# Mutating a minibinder against a bacterial DinB family protein

The target was a bacterial DinB family protein, and the surface the binder covered consisted of a short, hydrophobic helical stretch flanked by proline-rich loops. The starting design, a 90-residue minibinder, met this surface with three helices. All structures and effects on binding reported here came from computation, and none was measured.

Target sequence: MPAFLHEPAVRDALKQRVARLRPDATHRWGQMTVDQMLWHVNSGLESSLGRFAVKEQRLPLPNAVVKFLVFNLPWRRGKTPTAPEFVARDRYDFERERERLLGLIDEVTAKPVDSPWPASSFMGPMSGRDWMRMHARHLDHHLAQFGE

Starting binder sequence: GLSPEELAELSELTRLQADMVDGYLEDVIEEEEESEEEPEIEDDPAVEFLRLVAASPPLSRSFLLSKVIRFAKRSRRLRRALLYVFGIDV

Folding the sequences together gives this model.
């Protein structure tokens, strides 16, 4: 059964995992530091709220095909692609980014699921349910990346 | 214009996306080998995938279709989807 971020049990469990993150947590795969991971995830949540300037990317695969693949394949460690605009390039304050993530989870889940939601630059048109499913998978993947 | 760094990142993303396609097509074969039942045509995700391939721009469509044809040699579900969506008998 797919998990959706707006479901109270899913939301609350993910928030607890975020709250347990430590500033000295290290990645189990990939290259990011924990602050970079938090910035990366925060940017995805802000994108779904229309707060991140998103331009359509020129990709070898059409957005609809990418969306199908994203939702129909398990996310593999170290093999999950990241769009260039979501690549963390700096260092960030851990406590600030963690608190920002907790707040963004609240903001995203407070928006009505059936309301209009922005398109994704790589997946095209997205419903609120699509975004809730994407965010739950994305958070789970990156929290596991750092031991939570 | 993209910078050289941005071009390298897009090239890697392209390779990863192609690997995802292969992964999905292998999953169809593995699921087919693990089960004696196959989904009805209207419920088969492989048919949905082929419809997305058919709706793709010409270069993407050719690339994706060539992959599906190769994998369909090992998959009755993919052969069925090719015939149903494209009229191609593999």
């Amino acid at each position: 059964m797919p998990a959706f971020l707006h479901e109270p049990a899913v939301r609350d469990a993910l928030k607890q995992r975020v709250a347990r993150l430590r500033p000295d947590a290290t990645h189990r795969w990939g290259q990011m530091t924990v602050d970079q991971m938090l910035w990366h995830v925060n940017s995805g949540l802000e994108s779904s709220l229309g707060r991140f300037a998103v331009k359509e990317q020129r990709l070898p695969l059409p957005n609809a095909v990418v969306k199908f693949l994203v939702f129909n394949l398990p996310w593999r460690r170290g093999k999950t692609p990241t769009a260039p605009e979501f690549v963390a390039r700096d260092r960030y304050d851990f406590e600030r980014e963690r608190e920002r993530l907790l707040g963004l989870i609240d903001e995203v889940t407070a928006k009505p699921v059936d309301s209009p939601w922005p398109a994704s630059s790589f997946m095209g048109p997205m419903s609120g349910r699509d975004w809730m499913r994407m965010h739950a998978r994305h958070l789970d993947h990156h929290l596991a990346q750092f031991g939570e | 214009g993209l910078s050289p760094e941005e071009l390298a990142e897009l090239s890697e993303l392209t390779r990863l996306q192609a690997d995802m396609v292969d992964g999905y097509l292998e999953d169809v074969i593995e699921e087919e080998e693990e089960s004696e039942e196959e989904p009805e045509i209207e419920d088969d995700p492989a048919v949905e995938f082929l419809r997305l391939v058919a709706a793709s721009p010409p270069l993407s469509r050719s690339f994706l279709l060539s992959k599906v044809i190769r994998f369909a040699k090992r998959s009755r579900r993919l052969r069925r989807a090719l015939l149903y969506v494209f009229g191609i008998d593999v």

## Step 1: Position 17

Mutating Q to L at position 17, in the binder's first helix, gave a better predicted binder. Q17 had rested against target P60 and L61, whereas leucine reached L59, P60 and V66. These nonpolar neighbors probably suited a hydrocarbon side chain better than an amide. This variant became the running best.

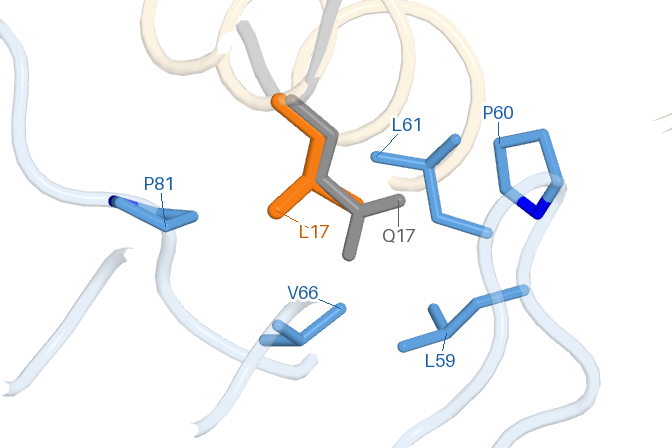
Q to L at position 17 near target L59, P60, L61 and V66, with the old side chain gray, the new one orange and target residues blue. In every panel, a dashed line is a polar contact in that particular model; the text counts only contacts that most of the models share.

## Step 2: Position 9

With E to Q at position 9, in helix 1, predicted binding was about the same. The neutral side chain gave up a salt bridge to target R89 and settled against P84, which may have offset the loss. The mutation was not kept.

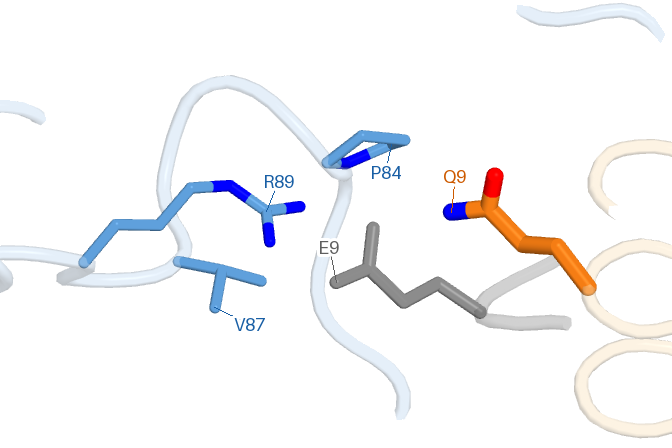
E to Q at position 9, with target P84, V87 and R89.

## Step 3: Position 16

Changing L to I at position 16, in helix 1, made little predicted difference. Isoleucine retained the leucine's contacts with target K79 and P81 and added T80, so this loop seemed to accept either isomer. The running best stood.

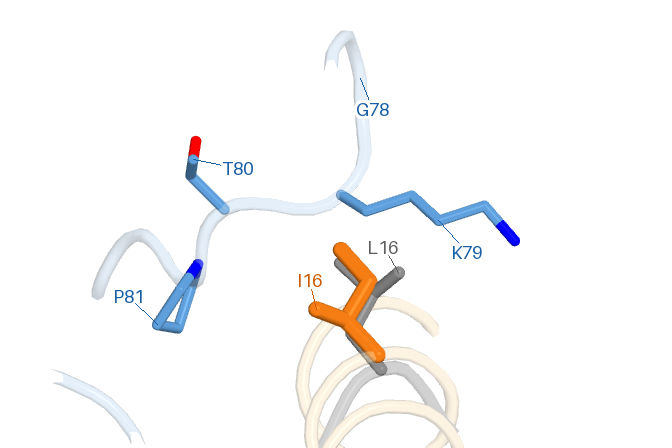
L to I at position 16, beside target K79, T80 and P81.

## Step 4: Positions 23 and 27

G to S at position 23 and D to R at position 27, both in helix 1, produced a better predicted binder. Both original residues had only grazed target L73. Serine lay against it and hydrogen-bonded to target R76, while arginine brushed N72, L73 and P74. The serine contacts offered a plausible explanation, but neither mutation was tested alone. Both entered the running best.

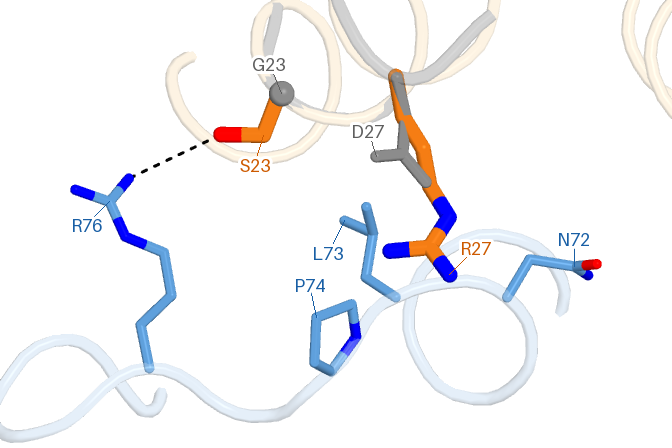
G to S at position 23 and D to R at position 27, with target N72, L73, P74 and R76.

## Step 5: Positions 23 and 52

The variant with S to G at position 23 and L to A at position 52, in helix 2, was a poorer predicted binder. Glycine lost target L73 and R76. Alanine kept target A64 and touched V65, but no longer reached F68. Either loss of side-chain surface could have mattered, and the pair was dropped.

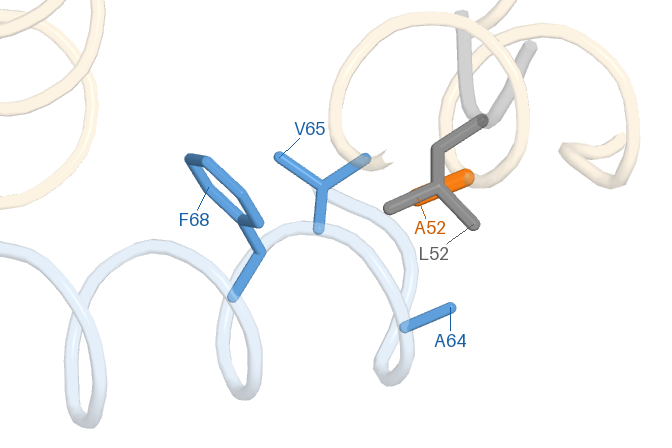
L to A at position 52, with target A64, V65 and F68.

## Step 6: Position 24

Y to F at position 24, in helix 1, left predicted binding essentially unchanged. The ring still met target F68, L69 and L73, although its N72 contact and the hydrogen bond from binder S23 to target R76 disappeared. The hydroxyl seemed dispensable, but the running best retained tyrosine.

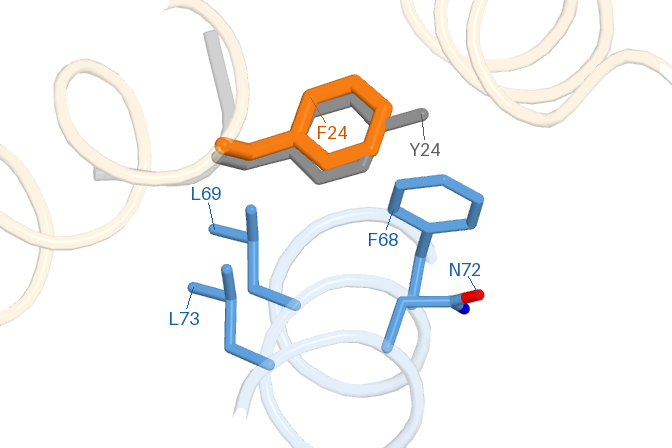
Y to F at position 24, among target F68, L69, N72 and L73.

## Step 7: Position 13

An equivalent predicted binder came from L to Y at position 13, in helix 1. Tyrosine kept target L59 and P81 and exchanged F122 for T82 and A83. The larger ring fitted along the loop without evident benefit and was not carried forward here.

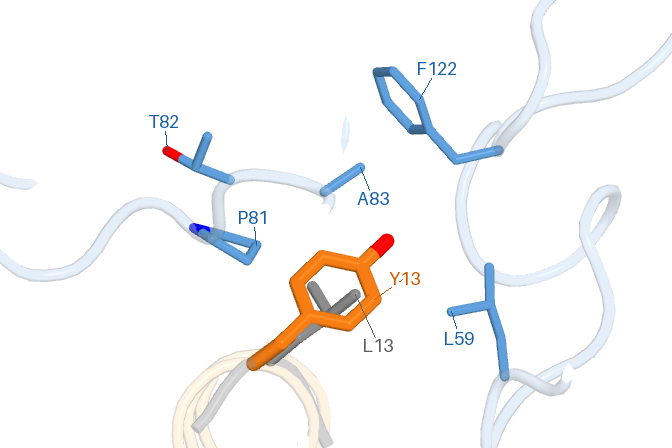
L to Y at position 13, with target L59, P81, T82, A83 and F122.

## Step 8: Position 20

Replacing M with F at position 20, in helix 1, yielded a poorer predicted binder. Methionine had spanned target L69, V70, L73 and P81, while phenylalanine met only L69 and P81. A rigid ring probably could not follow this pocket as a flexible chain did. Methionine stayed.

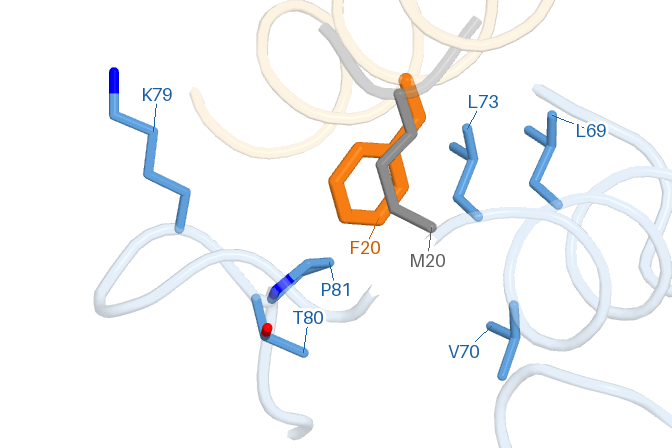
M to F at position 20, among target L69, V70, L73 and P81.

## Step 9: Positions 6 and 24

E to V at position 6 and Y to L at position 24, both in helix 1, gave a comparable predicted binder. Valine traded a marginal approach to target R89 for contact with P84. Leucine still covered target F68, L69 and L73, though not N72, suggesting that position 24 needed hydrophobic bulk more than a ring. Neither mutation was kept.

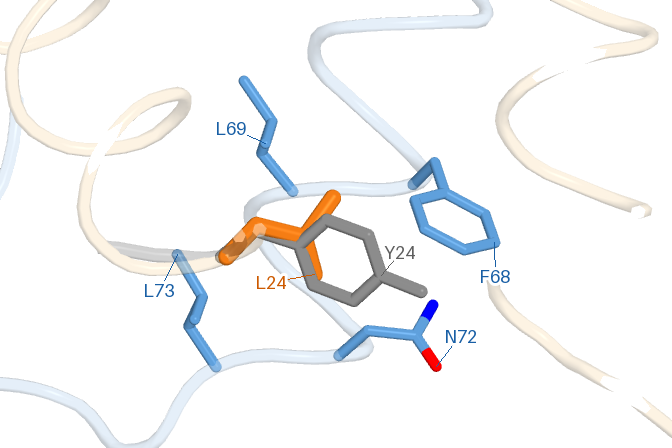
Y to L at position 24, with target F68, L69, N72 and L73.

## Step 10: Positions 16 and 49

Pairing L to I at position 16 with F to L at position 49, in helix 2, hardly altered predicted binding. Isoleucine touched target T80 and P81 in place of K79 and P81. Leucine preserved the phenylalanine's contact with target F68, so an aromatic partner appeared unnecessary there. The running best was unchanged.

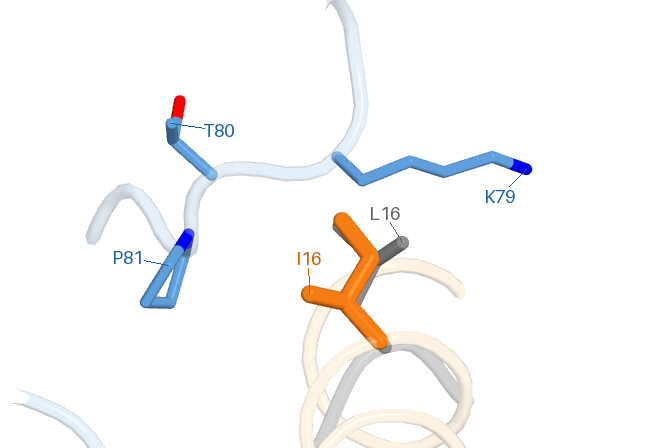
L to I at position 16, alongside target K79, T80 and P81.

## Step 11: Positions 9, 13 and 16

Combining E to D at position 9, L to Y at position 13 and L to I at position 16 made a better predicted binder. Aspartate kept target V87 and the R89 salt bridge and added P84. Tyrosine left F122 but lay across target L59, P60, P81, T82 and A83, and isoleucine added T80.

The latter two mutations had each been neutral alone, and aspartate was never isolated. The gain could therefore have come from the shorter acid or from a joint fit along the loop. All three joined the running best.

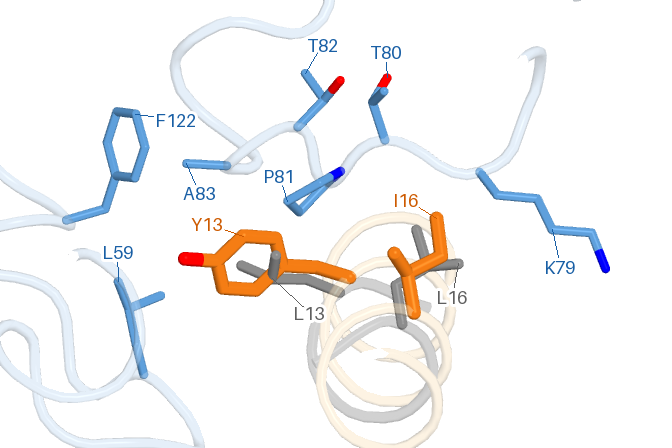
L to Y at position 13 and L to I at position 16, with target L59, F122 and the loop from K79 to A83.

## Step 12: Positions 48 and 64

E to V at position 48, in helix 2, with L to Y at position 64, in helix 3, gave a much poorer predicted binder. Valine still touched target F68, but tyrosine lost the leucine's hold on L61 and V65. Binder S60 and F63 also lost contact with target P62 and L61, respectively. The bulky ring may have displaced helix 3, although valine could have contributed. Both were discarded.

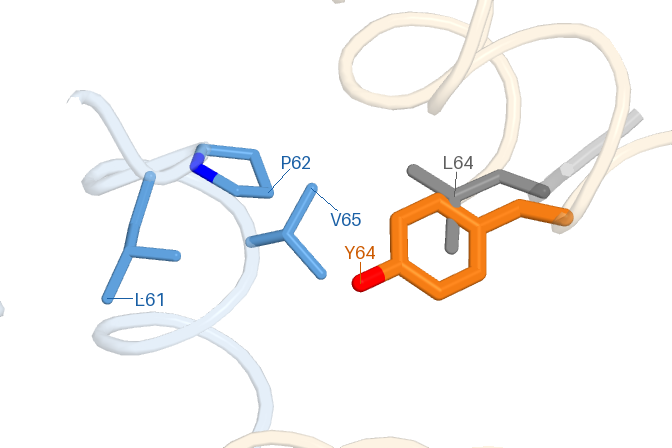
L to Y at position 64, with target L61, P62 and V65.

## Step 13: Positions 16 and 60

A poorer predicted binder resulted from I to M at position 16 and S to M at position 60, in helix 3. M16 kept target P81 but lost K79 and T80. M60 still touched target P62 but, lacking a hydroxyl, lost the hydrogen bond to the P60 backbone. Binder D9 also lost its contacts, including the R89 salt bridge. The causes could not be separated, and neither mutation was retained.

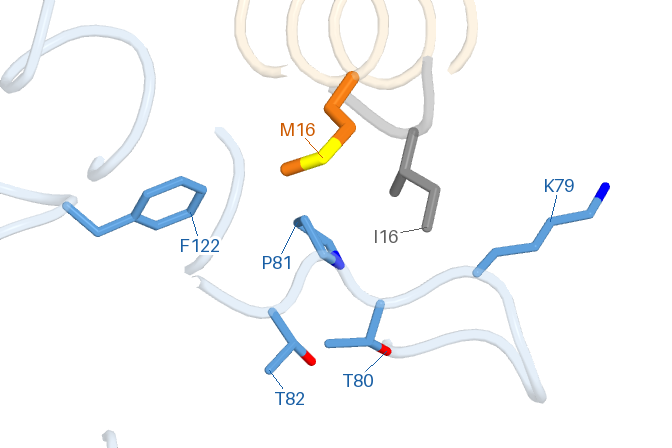
I to M at position 16, near target K79, T80 and P81.

## Step 14: Positions 20 and 48

With M to I at position 20 and E to Q at position 48, the design was a far poorer predicted binder. Isoleucine reached only target L69, giving up V70, L73 and P81, while glutamine maintained contact with F68. Binder D9 again disengaged. Together with step 8, this suggested that the pocket favored methionine's long, unbranched chain, though a cost from glutamine remained possible. The pair was rejected.

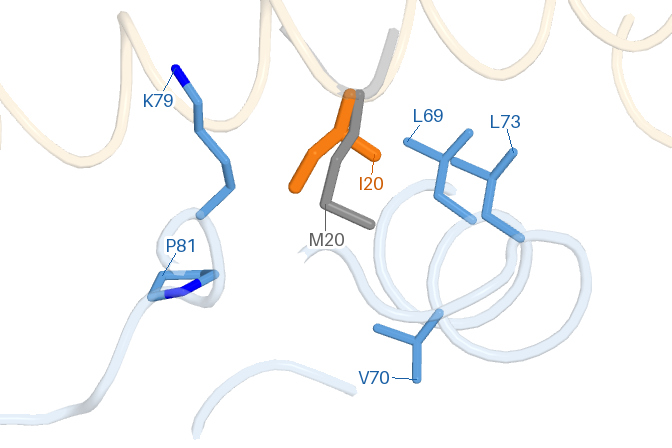
M to I at position 20, with target L69, V70, L73 and P81.

## Step 15: Positions 9, 17 and 60

D to F at position 9, L to V at position 17 and S to M at position 60 made a poorer predicted binder. Phenylalanine met target L59, A83 and P84 but lost V87 and the R89 salt bridge. The shorter valine kept V66 without reaching L61 or P81, and methionine again lacked the hydrogen bond to the target P60 backbone. Any of these losses could have contributed, and the running best stood.

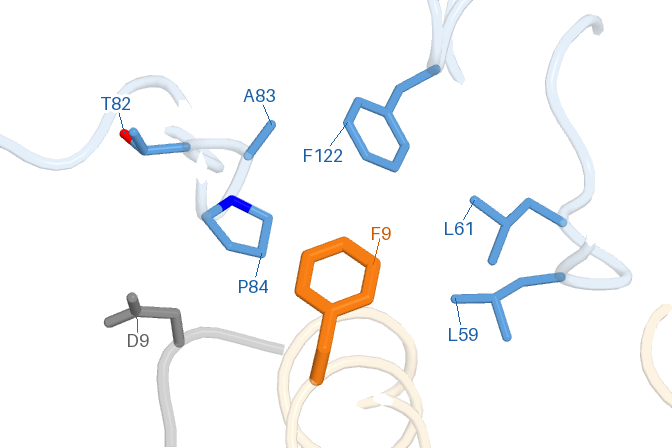
D to F at position 9, with the old binder overlaid on the new pose near target L59, A83 and P84.

## Step 16: Position 52

L to W at position 52 alone produced a much poorer predicted binder. Leucine had fitted against target A64 and F68, whereas the variant could not be placed reliably on the target. Tryptophan was probably too large for this site, though no dependable contacts were available to show it. Leucine was retained.

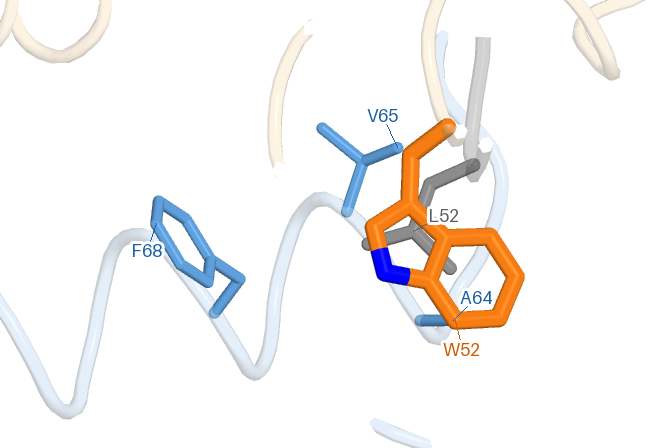
L to W at position 52, with target A64, V65 and F68.

## Step 17: Positions 27, 48 and 49

R to F at position 27, E to R at position 48 and F to L at position 49 gave a far poorer predicted binder. In the running best, R27 hydrogen-bonded to the target N72 backbone, and E48 and F49 flanked target F68. The variant's placement was too uncertain for new contacts to explain the result. Since L49 had been tolerated in step 10, the loss of R27 or the charge reversal at 48 seemed likelier causes. None was kept.

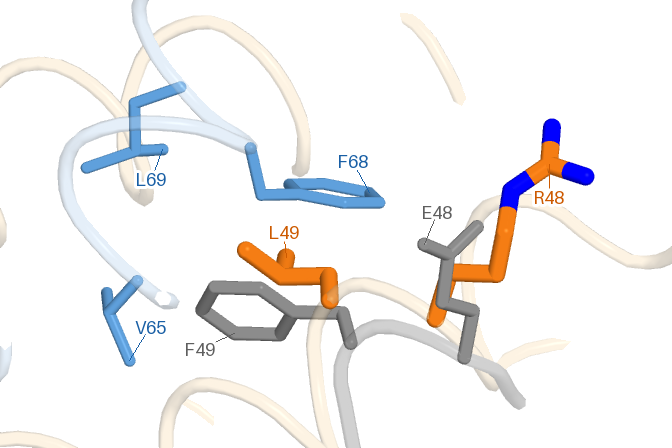
F to L at position 49 and E to R at position 48, with the variant overlaid on the earlier design's pose near target V65, F68 and L69.

## Step 18: Position 19

Predicted binding stayed level after D to E at position 19, in helix 1. Aspartate had made no persistent target contact, and the longer glutamate only skimmed target K79, apparently too lightly for their opposite charges to help. The mutation was not adopted.

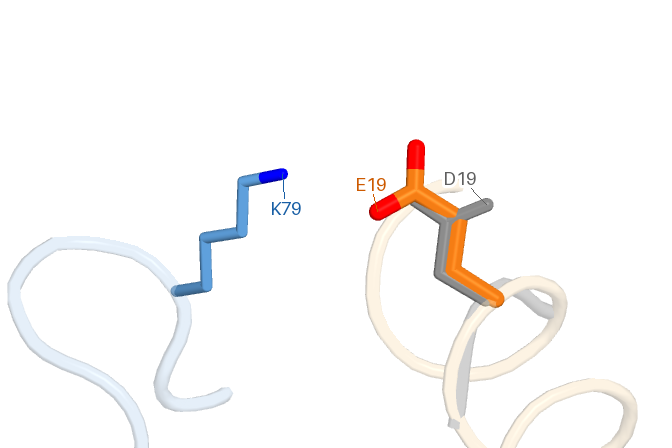
D to E at position 19, near target K79.

## Step 19: Positions 45, 49 and 64

P to V at position 45 and F to W at position 49, both in helix 2, together with L to M at position 64, gave a poorer predicted binder. Positions 45 and 49 still touched target F68, and methionine still met L61 and V65, so the local contacts did not explain the decline. Farther away, binder D9 lost target P84, V87 and R89, perhaps through a shift in the pose. These mutations were dropped.

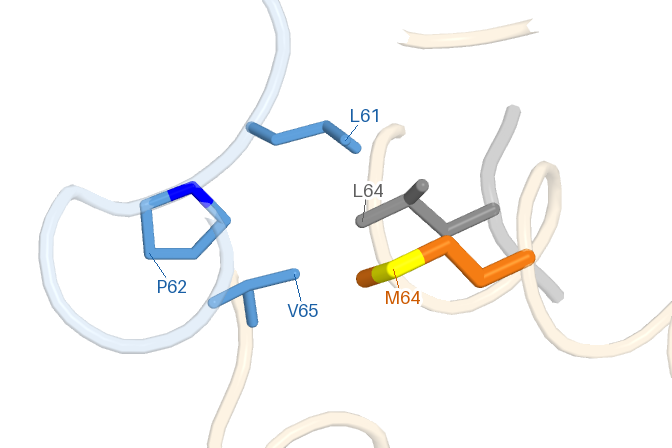
L to M at position 64, with target L61, P62 and V65.

## The resulting design

The overall best was the design from step 11, a far better predicted binder than the start, with a confidently modelled interface. It carried D9, Y13, I16, L17, S23 and R27, all in helix 1.

Final binder sequence: GLSPEELADLSEYTRILADMVDSYLERVIEEEEESEEEPEIEDDPAVEFLRLVAASPPLSRSFLLSKVIRFAKRSRRLRRALLYVFGIDV

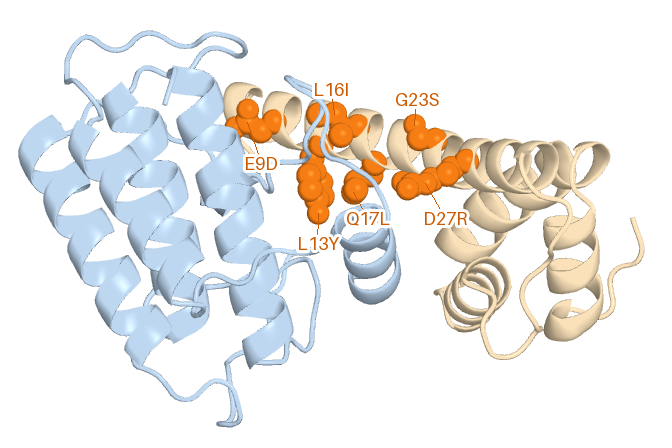
The final complex, with the target pale blue, the binder pale orange and side chains that differ from the start shown as orange spheres.

## What this target wants from a binder

The predictions favored a mainly hydrophobic first helix lying across the target's helical stretch and both loops. The clearest preferences were leucine over glutamine at binder position 17, near target L61 and V66, and flexible methionine at 20, among L69, V70, L73 and P81. Binder Y13 and I16 lined the loop around target P81 but helped only in a combination that included D9. Position 24 accepted tyrosine, phenylalanine or leucine.

On the other helices, the predictions favored medium-sized aliphatic side chains: binder L52 against target A64 and F68, and L64 against L61 and V65. Binder P45, E48 and F49 also surrounded target F68, with leucine tolerated at 49.

Polar contacts edged this core. The best design paired binder E5 and D9 with target R89, and hydrogen-bonded R27 and S60 to the backbones of target N72 and P60. Their individual value remained uncertain: the salt bridge at 9 was expendable in step 2, and S23, introduced with R27, did not keep its R76 hydrogen bond in the final model.

The predictions argued most directly against phenylalanine at 20 and tryptophan at 52. Isoleucine at 20, valine at 17, alanine at 52, methionine at 60, tyrosine at 64 and replacements of E48 also warranted caution, although each appeared only alongside other mutations.